The target is a bacterial phosphoribosyl-AMP cyclohydrolase: MDEQRDTTDRFLPRFDAAGLVTAIVVDADTQALLMVAHMNADAIEATRATGQAHFWSRSRSALWRKGETSGNGLTLVEMRVDCDQDALLLRVKPAGPACHTGRRSCFYRRVEADGGLTFLADDAQG

The starting binder is a nanobody, numbered sequentially along its chain: QVQLQESGGGLVQAGGSLRLSCKASGIIFSISIMTWYRQAPGKERELVALILSSGSTYTVDSVKGRFTISRDNVQNTVYLEMNNLKPEDTAVYYCNAFERGTYTSYWGQGTQVTVSS

Backbone model:
Amino acid sequence: MDEQRDTTDRFLPRFDAAGLVTAIVVDADTQALLMVAHMNADAIEATRATGQAHFWSRSRSALWRKGETSGNGLTLVEMRVDCDQDALLLRVKPAGPACHTGRRSCFYRRVEADGGLTFLADDAQG
Amino acid sequence: QVQLQESGGGLVQAGGSLRLSCKASGIIFSISIMTWYRQAPGKERELVALILSSGSTYTVDSVKGRFTISRDNVQNTVYLEMNNLKPEDTAVYYCNAFERGTYTSYWGQGTQVTVSS
Repeated sequence: MDEQRDTTDRFLPRFDAAGLVTAIVVDADTQALLMVAHMNADAIEATRATGQAHFWSRSRSALWRKGETSGNGLTLVEMRVDCDQDALLLRVKPAGPACHTGRRSCFYRRVEADGGLTFLADDAQG
Repeated sequence: QVQLQESGGGLVQAGGSLRLSCKASGIIFSISIMTWYRQAPGKERELVALILSSGSTYTVDSVKGRFTISRDNVQNTVYLEMNNLKPEDTAVYYCNAFERGTYTSYWGQGTQVTVSS
């Protein structure tokens, strides 16, 4: 099965035991990594049907859409799948900050050799 | 030929209720994703609610708790129950069907909902 997933031209997502795949979200124009989330089959279908990225919340057991109240949605440009189809790459056009903190990316801190975090300057803050 | 026919729109006072229907033909309804959108004057068309072939739903926050989407796979019809209507809900409401097998989207002609203050 896994060998067929990396050679087939068919979209056959390999969900984990919880029914999820990892979704990696990048800015389609800049290639900046924006966030990582999870999708189940319903989230994938909703995203493809609407052109707006939908994800699955494990804690709420519900679909959610980024930026629903703020208008900072993630318009899908392209969905790619990794070689064994257990992760998705969503190339999007963000309408604003992709992170709930108001930052362009959720990856705004570097883990240092001593185990501490350093906040990174990014162009969306300034 | 695919056809989506919305009905159930009209004029209603604030606080009132309407039930929109969208009957589909020419598609395999049971595996299609059905969505309601709306477009107010001078605004872009926006997602209101969707219902997947599995029966799972998503409703936008602005209407959550007031609007409920449902489907009848025997009658090939999707519904939008709209309660506690507000003037801000005034729009043309569009039915959309996304057919998974062809990855093709189809649109109805729309039905006007007008909520008087």

All structures and binding changes here are computed predictions, not measurements.

## Variant 1

We begin with L52→I + S53→G + F98→H + R100→F in the binder. In CDR2, L52 rests on the target's helical D42, E45 and A46, and S53 grazes E45. In CDR3, F98 lies against target R48 and A49, and R100 forms a salt bridge with E45.

Predicted binding is diminished, and no reliable pose emerges. Losing the salt bridge could contribute, but the swaps cannot be separated.

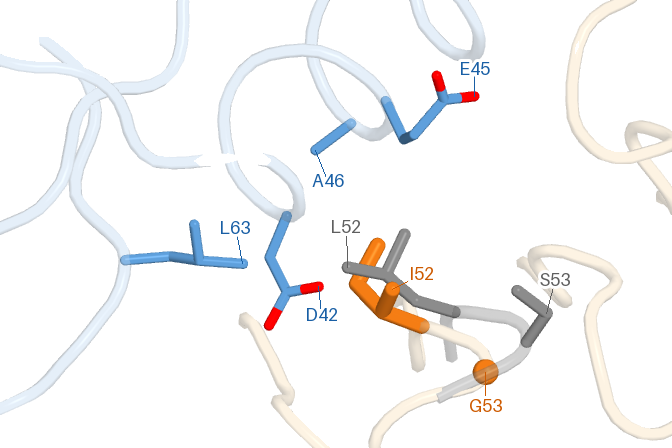
L52→I and S53→G beside target D42, E45, A46 and L63, with old side chains gray, new ones orange and target residues blue. The close-ups each come from a single predicted structure, whose polar contacts are dashed; some don't hold up in repeat predictions, and the text doesn't count them.

## Variant 2

Next is S30→G + I33→M + S56→G + F98→L. In CDR1, S30 makes no lasting contact, while I33 touches target E45 and A49. S56 in CDR2 hydrogen-bonds to target D42, and F98 covers R48 and A49.

Set against the starting design, computed affinity comes out far behind, with the binder's placement uncertain. Glycine cannot make serine's side-chain hydrogen bond, which is one possible cost among several.

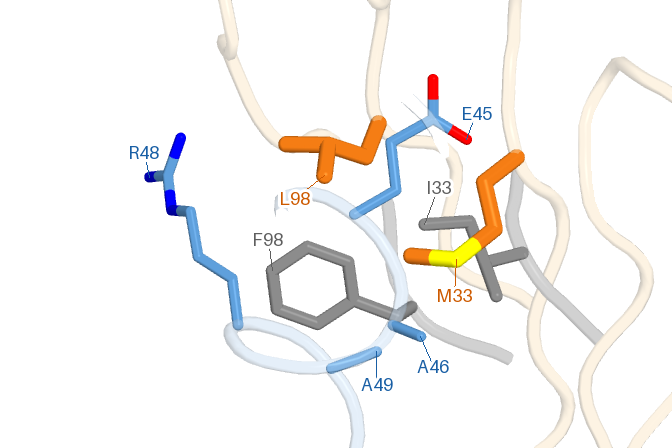
I33→M and F98→L near target E45, A46, R48 and A49.

## Variant 3

L52→N alone changes the leucine lying over target D42, E45 and A46.

One would expect this variant to bind much more weakly, and it has no dependable pose. Asparagine is similar in size but polar, so the helix probably needs a hydrophobic partner here. Although D42 and E45 are acidic, their aliphatic stems offer a nonpolar surface alongside A46.

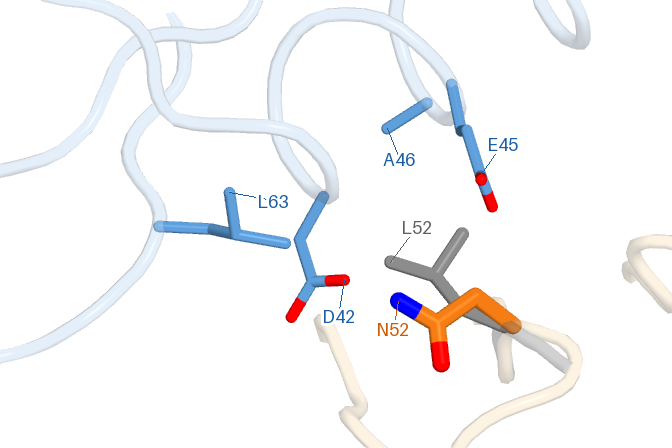
L52→N laid onto the earlier pose, by target D42, E45, A46 and L63.

## Variant 4

This variant carries S56→N + Y58→W + R100→H + Y103→W. Y58 in CDR2 spreads across target H54, L63, W64, R65 and E68, hydrogen-bonding to the last. S56 bonds to D42, R100 pairs with E45, and Y103 in CDR3 leans on and hydrogen-bonds to R48.

It is likely a far poorer binder, with no settled docking. The bulkier rings or the lost positive charge might be responsible.

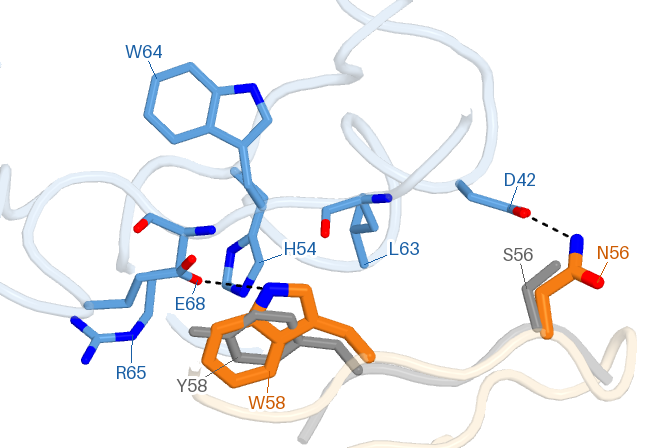
Y58→W and S56→N with target D42, H54, L63, W64, R65 and E68.

## Variant 5

In L50→T + T59→V + F98→Y + R100→Y, the CDR2 residues L50 and T59 originally touch target A46 and skim E68, respectively. F98 and R100 hold the helix at R48, A49 and E45.

Modelled binding is sharply diminished, and the complex is poorly defined. Again the salt bridge goes, but so does a hydrophobic leucine, leaving the cause open.

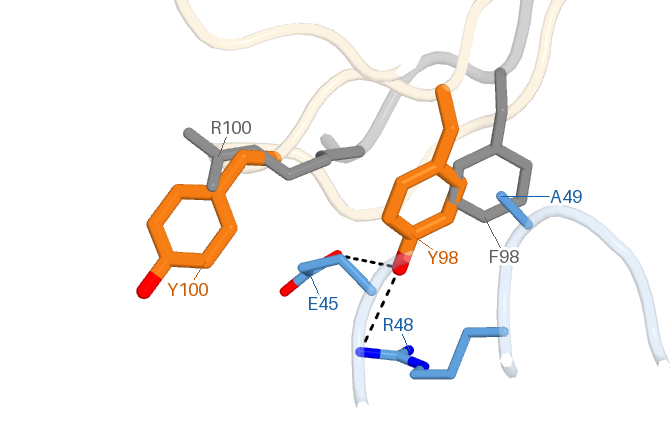
F98→Y and R100→Y near target E45, R48 and A49.

## Variant 6

Here we have L52→V + S54→T + Y58→S + R100→W. S54 in CDR2 only brushes target D42, whereas L52 and R100 engage the helix and Y58 covers the patch around L63.

Predicted affinity falls far behind, without a credible pose. Shrinking positions 52 and 58 plausibly removes much of the packing. Every variant lacking R100 has fared worse, though always with other swaps present.

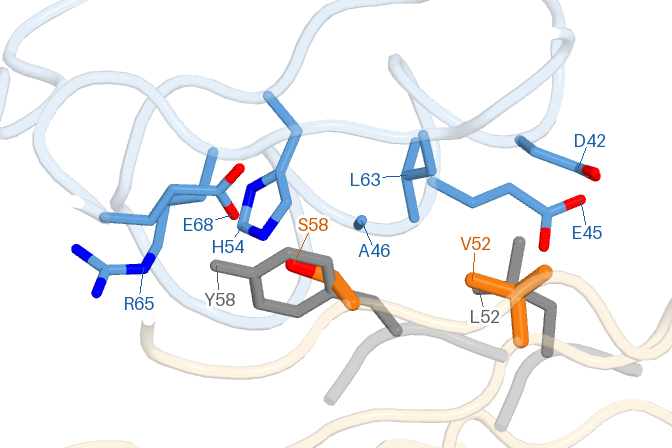
Y58→S and L52→V among target D42, E45, A46, H54, L63, R65 and E68.

## Variant 7

S56→N now appears alone, replacing the serine that hydrogen-bonds to target D42.

One would expect about equally tight binding, and the starting design stays. Asparagine keeps the bond to D42, apparently substituting one donor for another. Variant 4's decline therefore probably involved its other swaps.

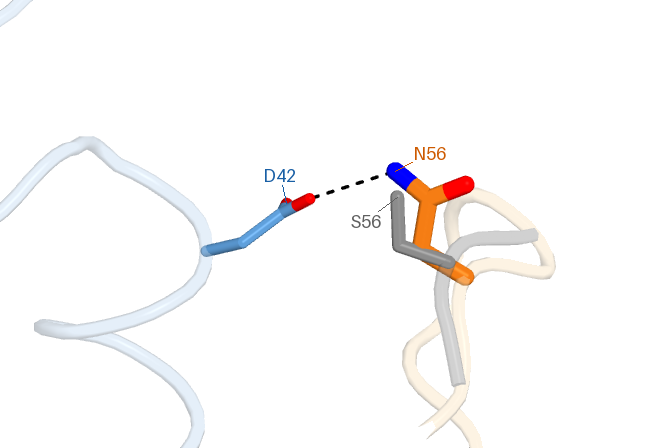
S56→N beside target D42.

## Variant 8

L52→Y puts an aromatic ring where leucine meets target D42, E45 and A46.

This is likely a much poorer binder, and its position is unresolved. Tyrosine may be too large to fit against the helix. Together with the asparagine result, this suggests that both size and hydrophobicity matter.

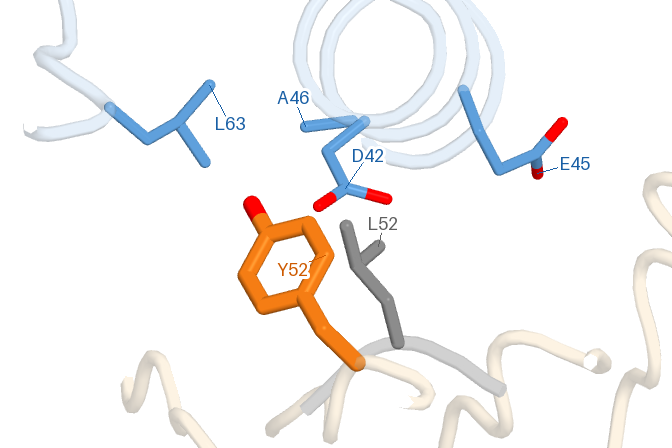
L52→Y with target D42, E45, A46 and L63.

## Variant 9

S56→T adds a methyl group to the serine bonded to target D42.

Predicted binding is enhanced, making this the best design so far. T56 retains the hydrogen bond and now also nestles against D42 and the strand residue L63. The methyl probably supplies nonpolar contact while leaving the hydroxyl in place.

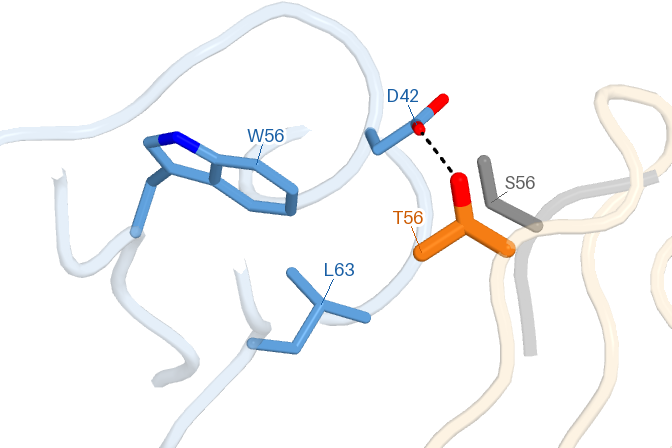
S56→T near target D42, W56 and L63.

## Variant 10

On that background comes T57→I + Y58→F + F98→W + Y103→D. T57 in CDR2 grazes target L63, and Y58 covers its patch with hydrogen bonds to R65 and E68. F98 here touches A49, and Y103 bonds to R48.

Computed affinity comes out ahead, and all four swaps are kept. F58 gives up the hydrogen bonds but stays on H54, L63, W64 and R65, while W98 spans R48 and A49. I57 and D103 hardly touch the target. Elsewhere, binder L52 loses contact with A46, and framework D61 is no longer close to the like-charged E68. Broader packing or eased repulsion could explain the gain, but no single swap can be credited.

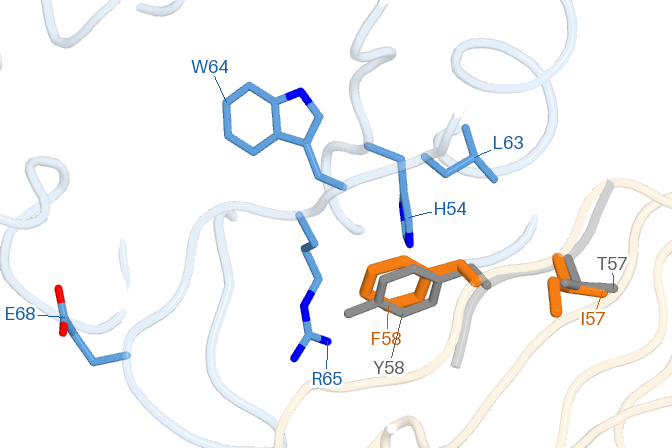
Y58→F and T57→I with target H54, L63, W64, R65 and E68.

## Variant 11

F58→Q replaces the ring lying on target H54, L63, W64 and R65.

One would expect weaker binding than with the best design so far. Q58 hydrogen-bonds to H54 and E68 but loses the ring's packing. Binder L50 leaves A46 and D61 approaches E68 again, although L47 and L52 gain contacts. Polar bonds seem a poor exchange for broad aromatic coverage here.

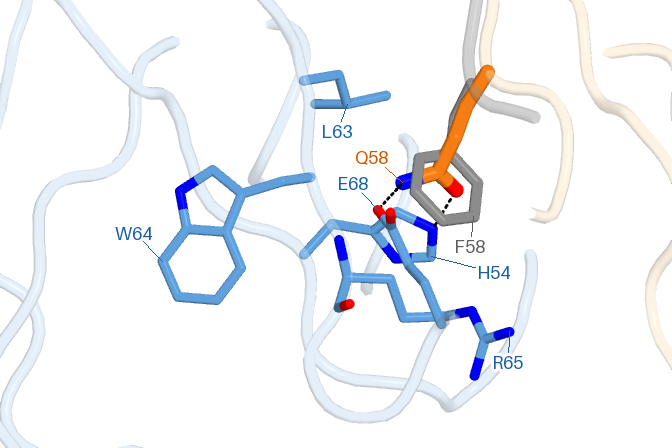
F58→Q facing target H54, L63, W64, R65 and E68.

## Variant 12

I33→V trims the CDR1 side chain touching target E45 and A49.

The result is likely a better binder and becomes the best design so far. V33 keeps both partners, while framework L47 gains target T50 and L52 regains A46. The smaller side chain may let the binder settle more snugly on the helix.

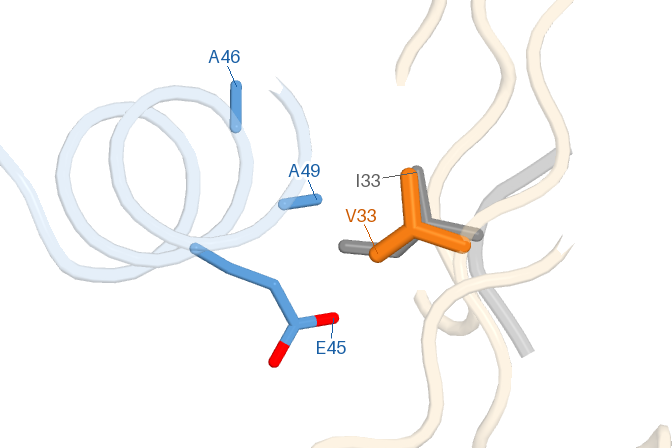
I33→V beside target E45, A46 and A49.

## Variant 13

D103→R reverses the charge of a binder residue only just reaching target R48.

Modelled binding is preserved, and D103 stays. R103 sits near the like-charged R48 with no evident penalty, perhaps because this peripheral position is exposed to solvent.

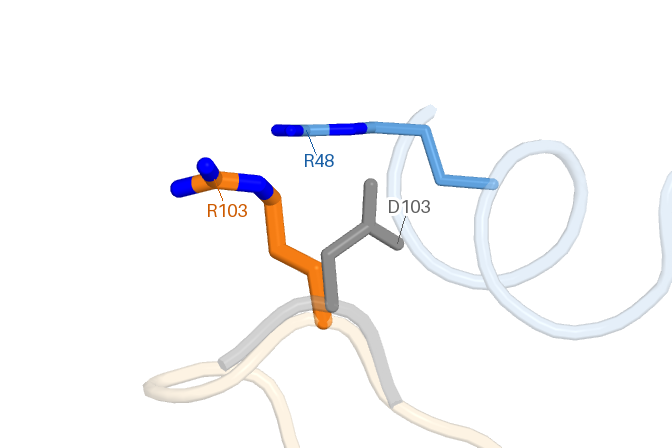
D103→R near target R48.

## Variant 14

L50→R introduces a long, charged side chain where leucine contacts target A46 and H54.

Against the best design so far, predicted affinity comes out far behind. The binder shifts, and R50 lies on target T50 instead. S53 gains a backbone hydrogen bond to E45, but L47 loses T50, T56 loses L63 and F58 loses H54. Arginine probably cannot fit leucine's niche and displaces its neighbors.

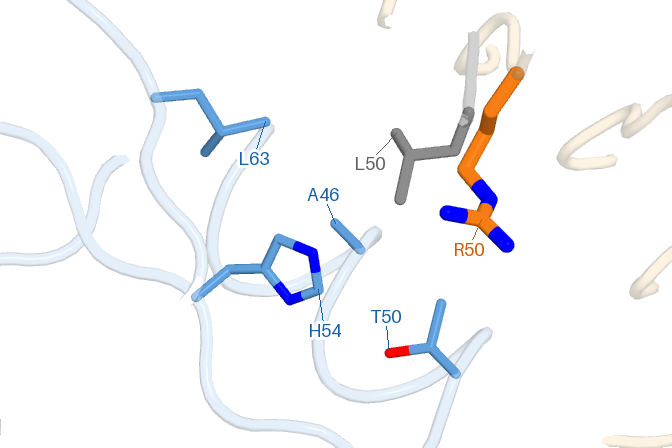
L50→R with target A46, T50, H54 and L63.

## Variant 15

The swaps are S54→T + T56→R + I57→K + D103→Q. S54 and T56 now both hydrogen-bond to target D42, with T56 also against L63. I57 and D103 skim L63 and R48, respectively.

One would expect much the same affinity, so none is carried forward. T54 keeps its bond, R56 forms a salt bridge with D42 and touches target W56 and L63, Q103 bonds to R48, and K57 remains marginal. The added contacts bring no net gain, for reasons the structure does not reveal.

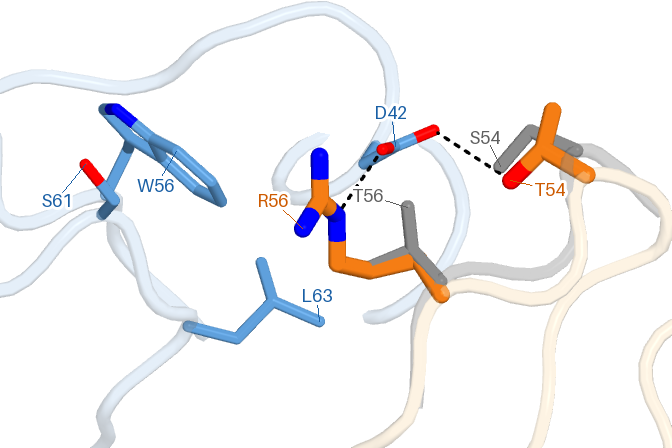
T56→R and S54→T near target D42, W56, S61 and L63.

## Variant 16

This variant combines L50→Q + L52→V + S53→D + F58→L. L50 sits on target A46 and H54, L52 on D42 and A46, and F58 on the patch around L63. S53 hydrogen-bonds to E45.

It is likely a far poorer binder, with no trustworthy pose. Three hydrophobic contacts are altered and an acid is placed beside E45, any of which could hurt.

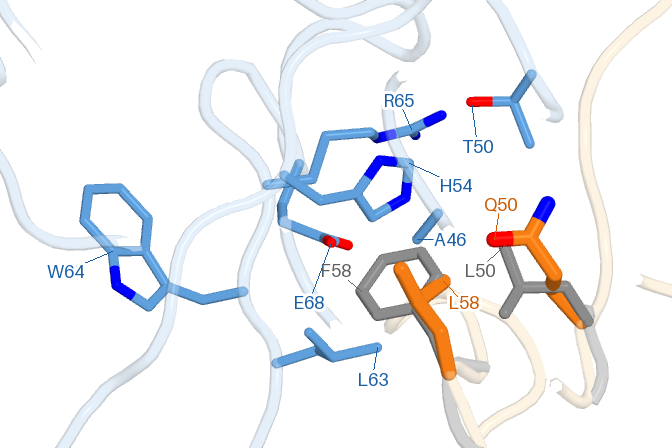
L50→Q and F58→L laid onto the earlier pose, with target A46, T50, H54, L63, W64, R65 and E68.

## What the target wants

The best design overall is variant 12, carrying I33→V + S56→T + T57→I + Y58→F + F98→W + Y103→D. It is predicted to bind far better than the start, with a confidently modelled interface.

Its sequence is: QVQLQESGGGLVQAGGSLRLSCKASGIIFSISVMTWYRQAPGKERELVALILSSGTIFTVDSVKGRFTISRDNVQNTVYLEMNNLKPEDTAVYYCNAWERGTDTSYWGQGTQVTVSS

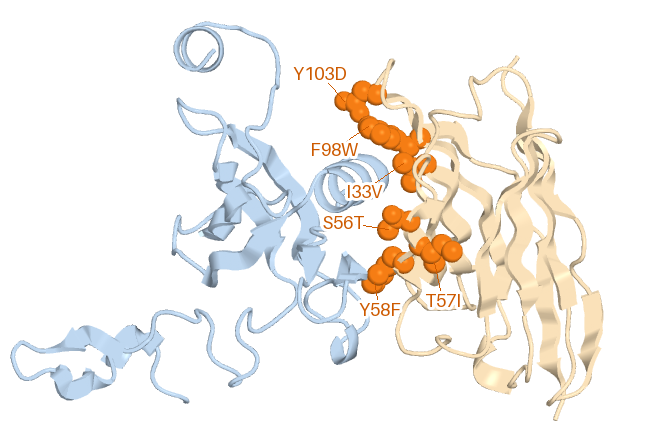
The final complex, with the target pale blue, the binder pale orange and side chains differing from the start as orange spheres.

The predictions favor compact hydrophobic side chains against the target's helix from D42 to T50: valine at binder position 33 and leucines at 50 and 52, supported by framework L47. They also favor an aromatic ring at 58, phenylalanine in the best design, over target H54, L63, W64, R65 and E68.

The helix's acidic residues take hydrogen-bond donors, with binder S53 serving E45, and S54 and T56 serving D42. Threonine at 56 also reaches L63. W98 over E45, R48 and A49 and the R100 salt bridge to E45 look worth keeping, though neither was tested alone. Positions 57 and 103 appear tolerant.

The predictions argue against arginine at 50, asparagine or tyrosine at 52, and giving up the ring at 58 for hydrogen bonds.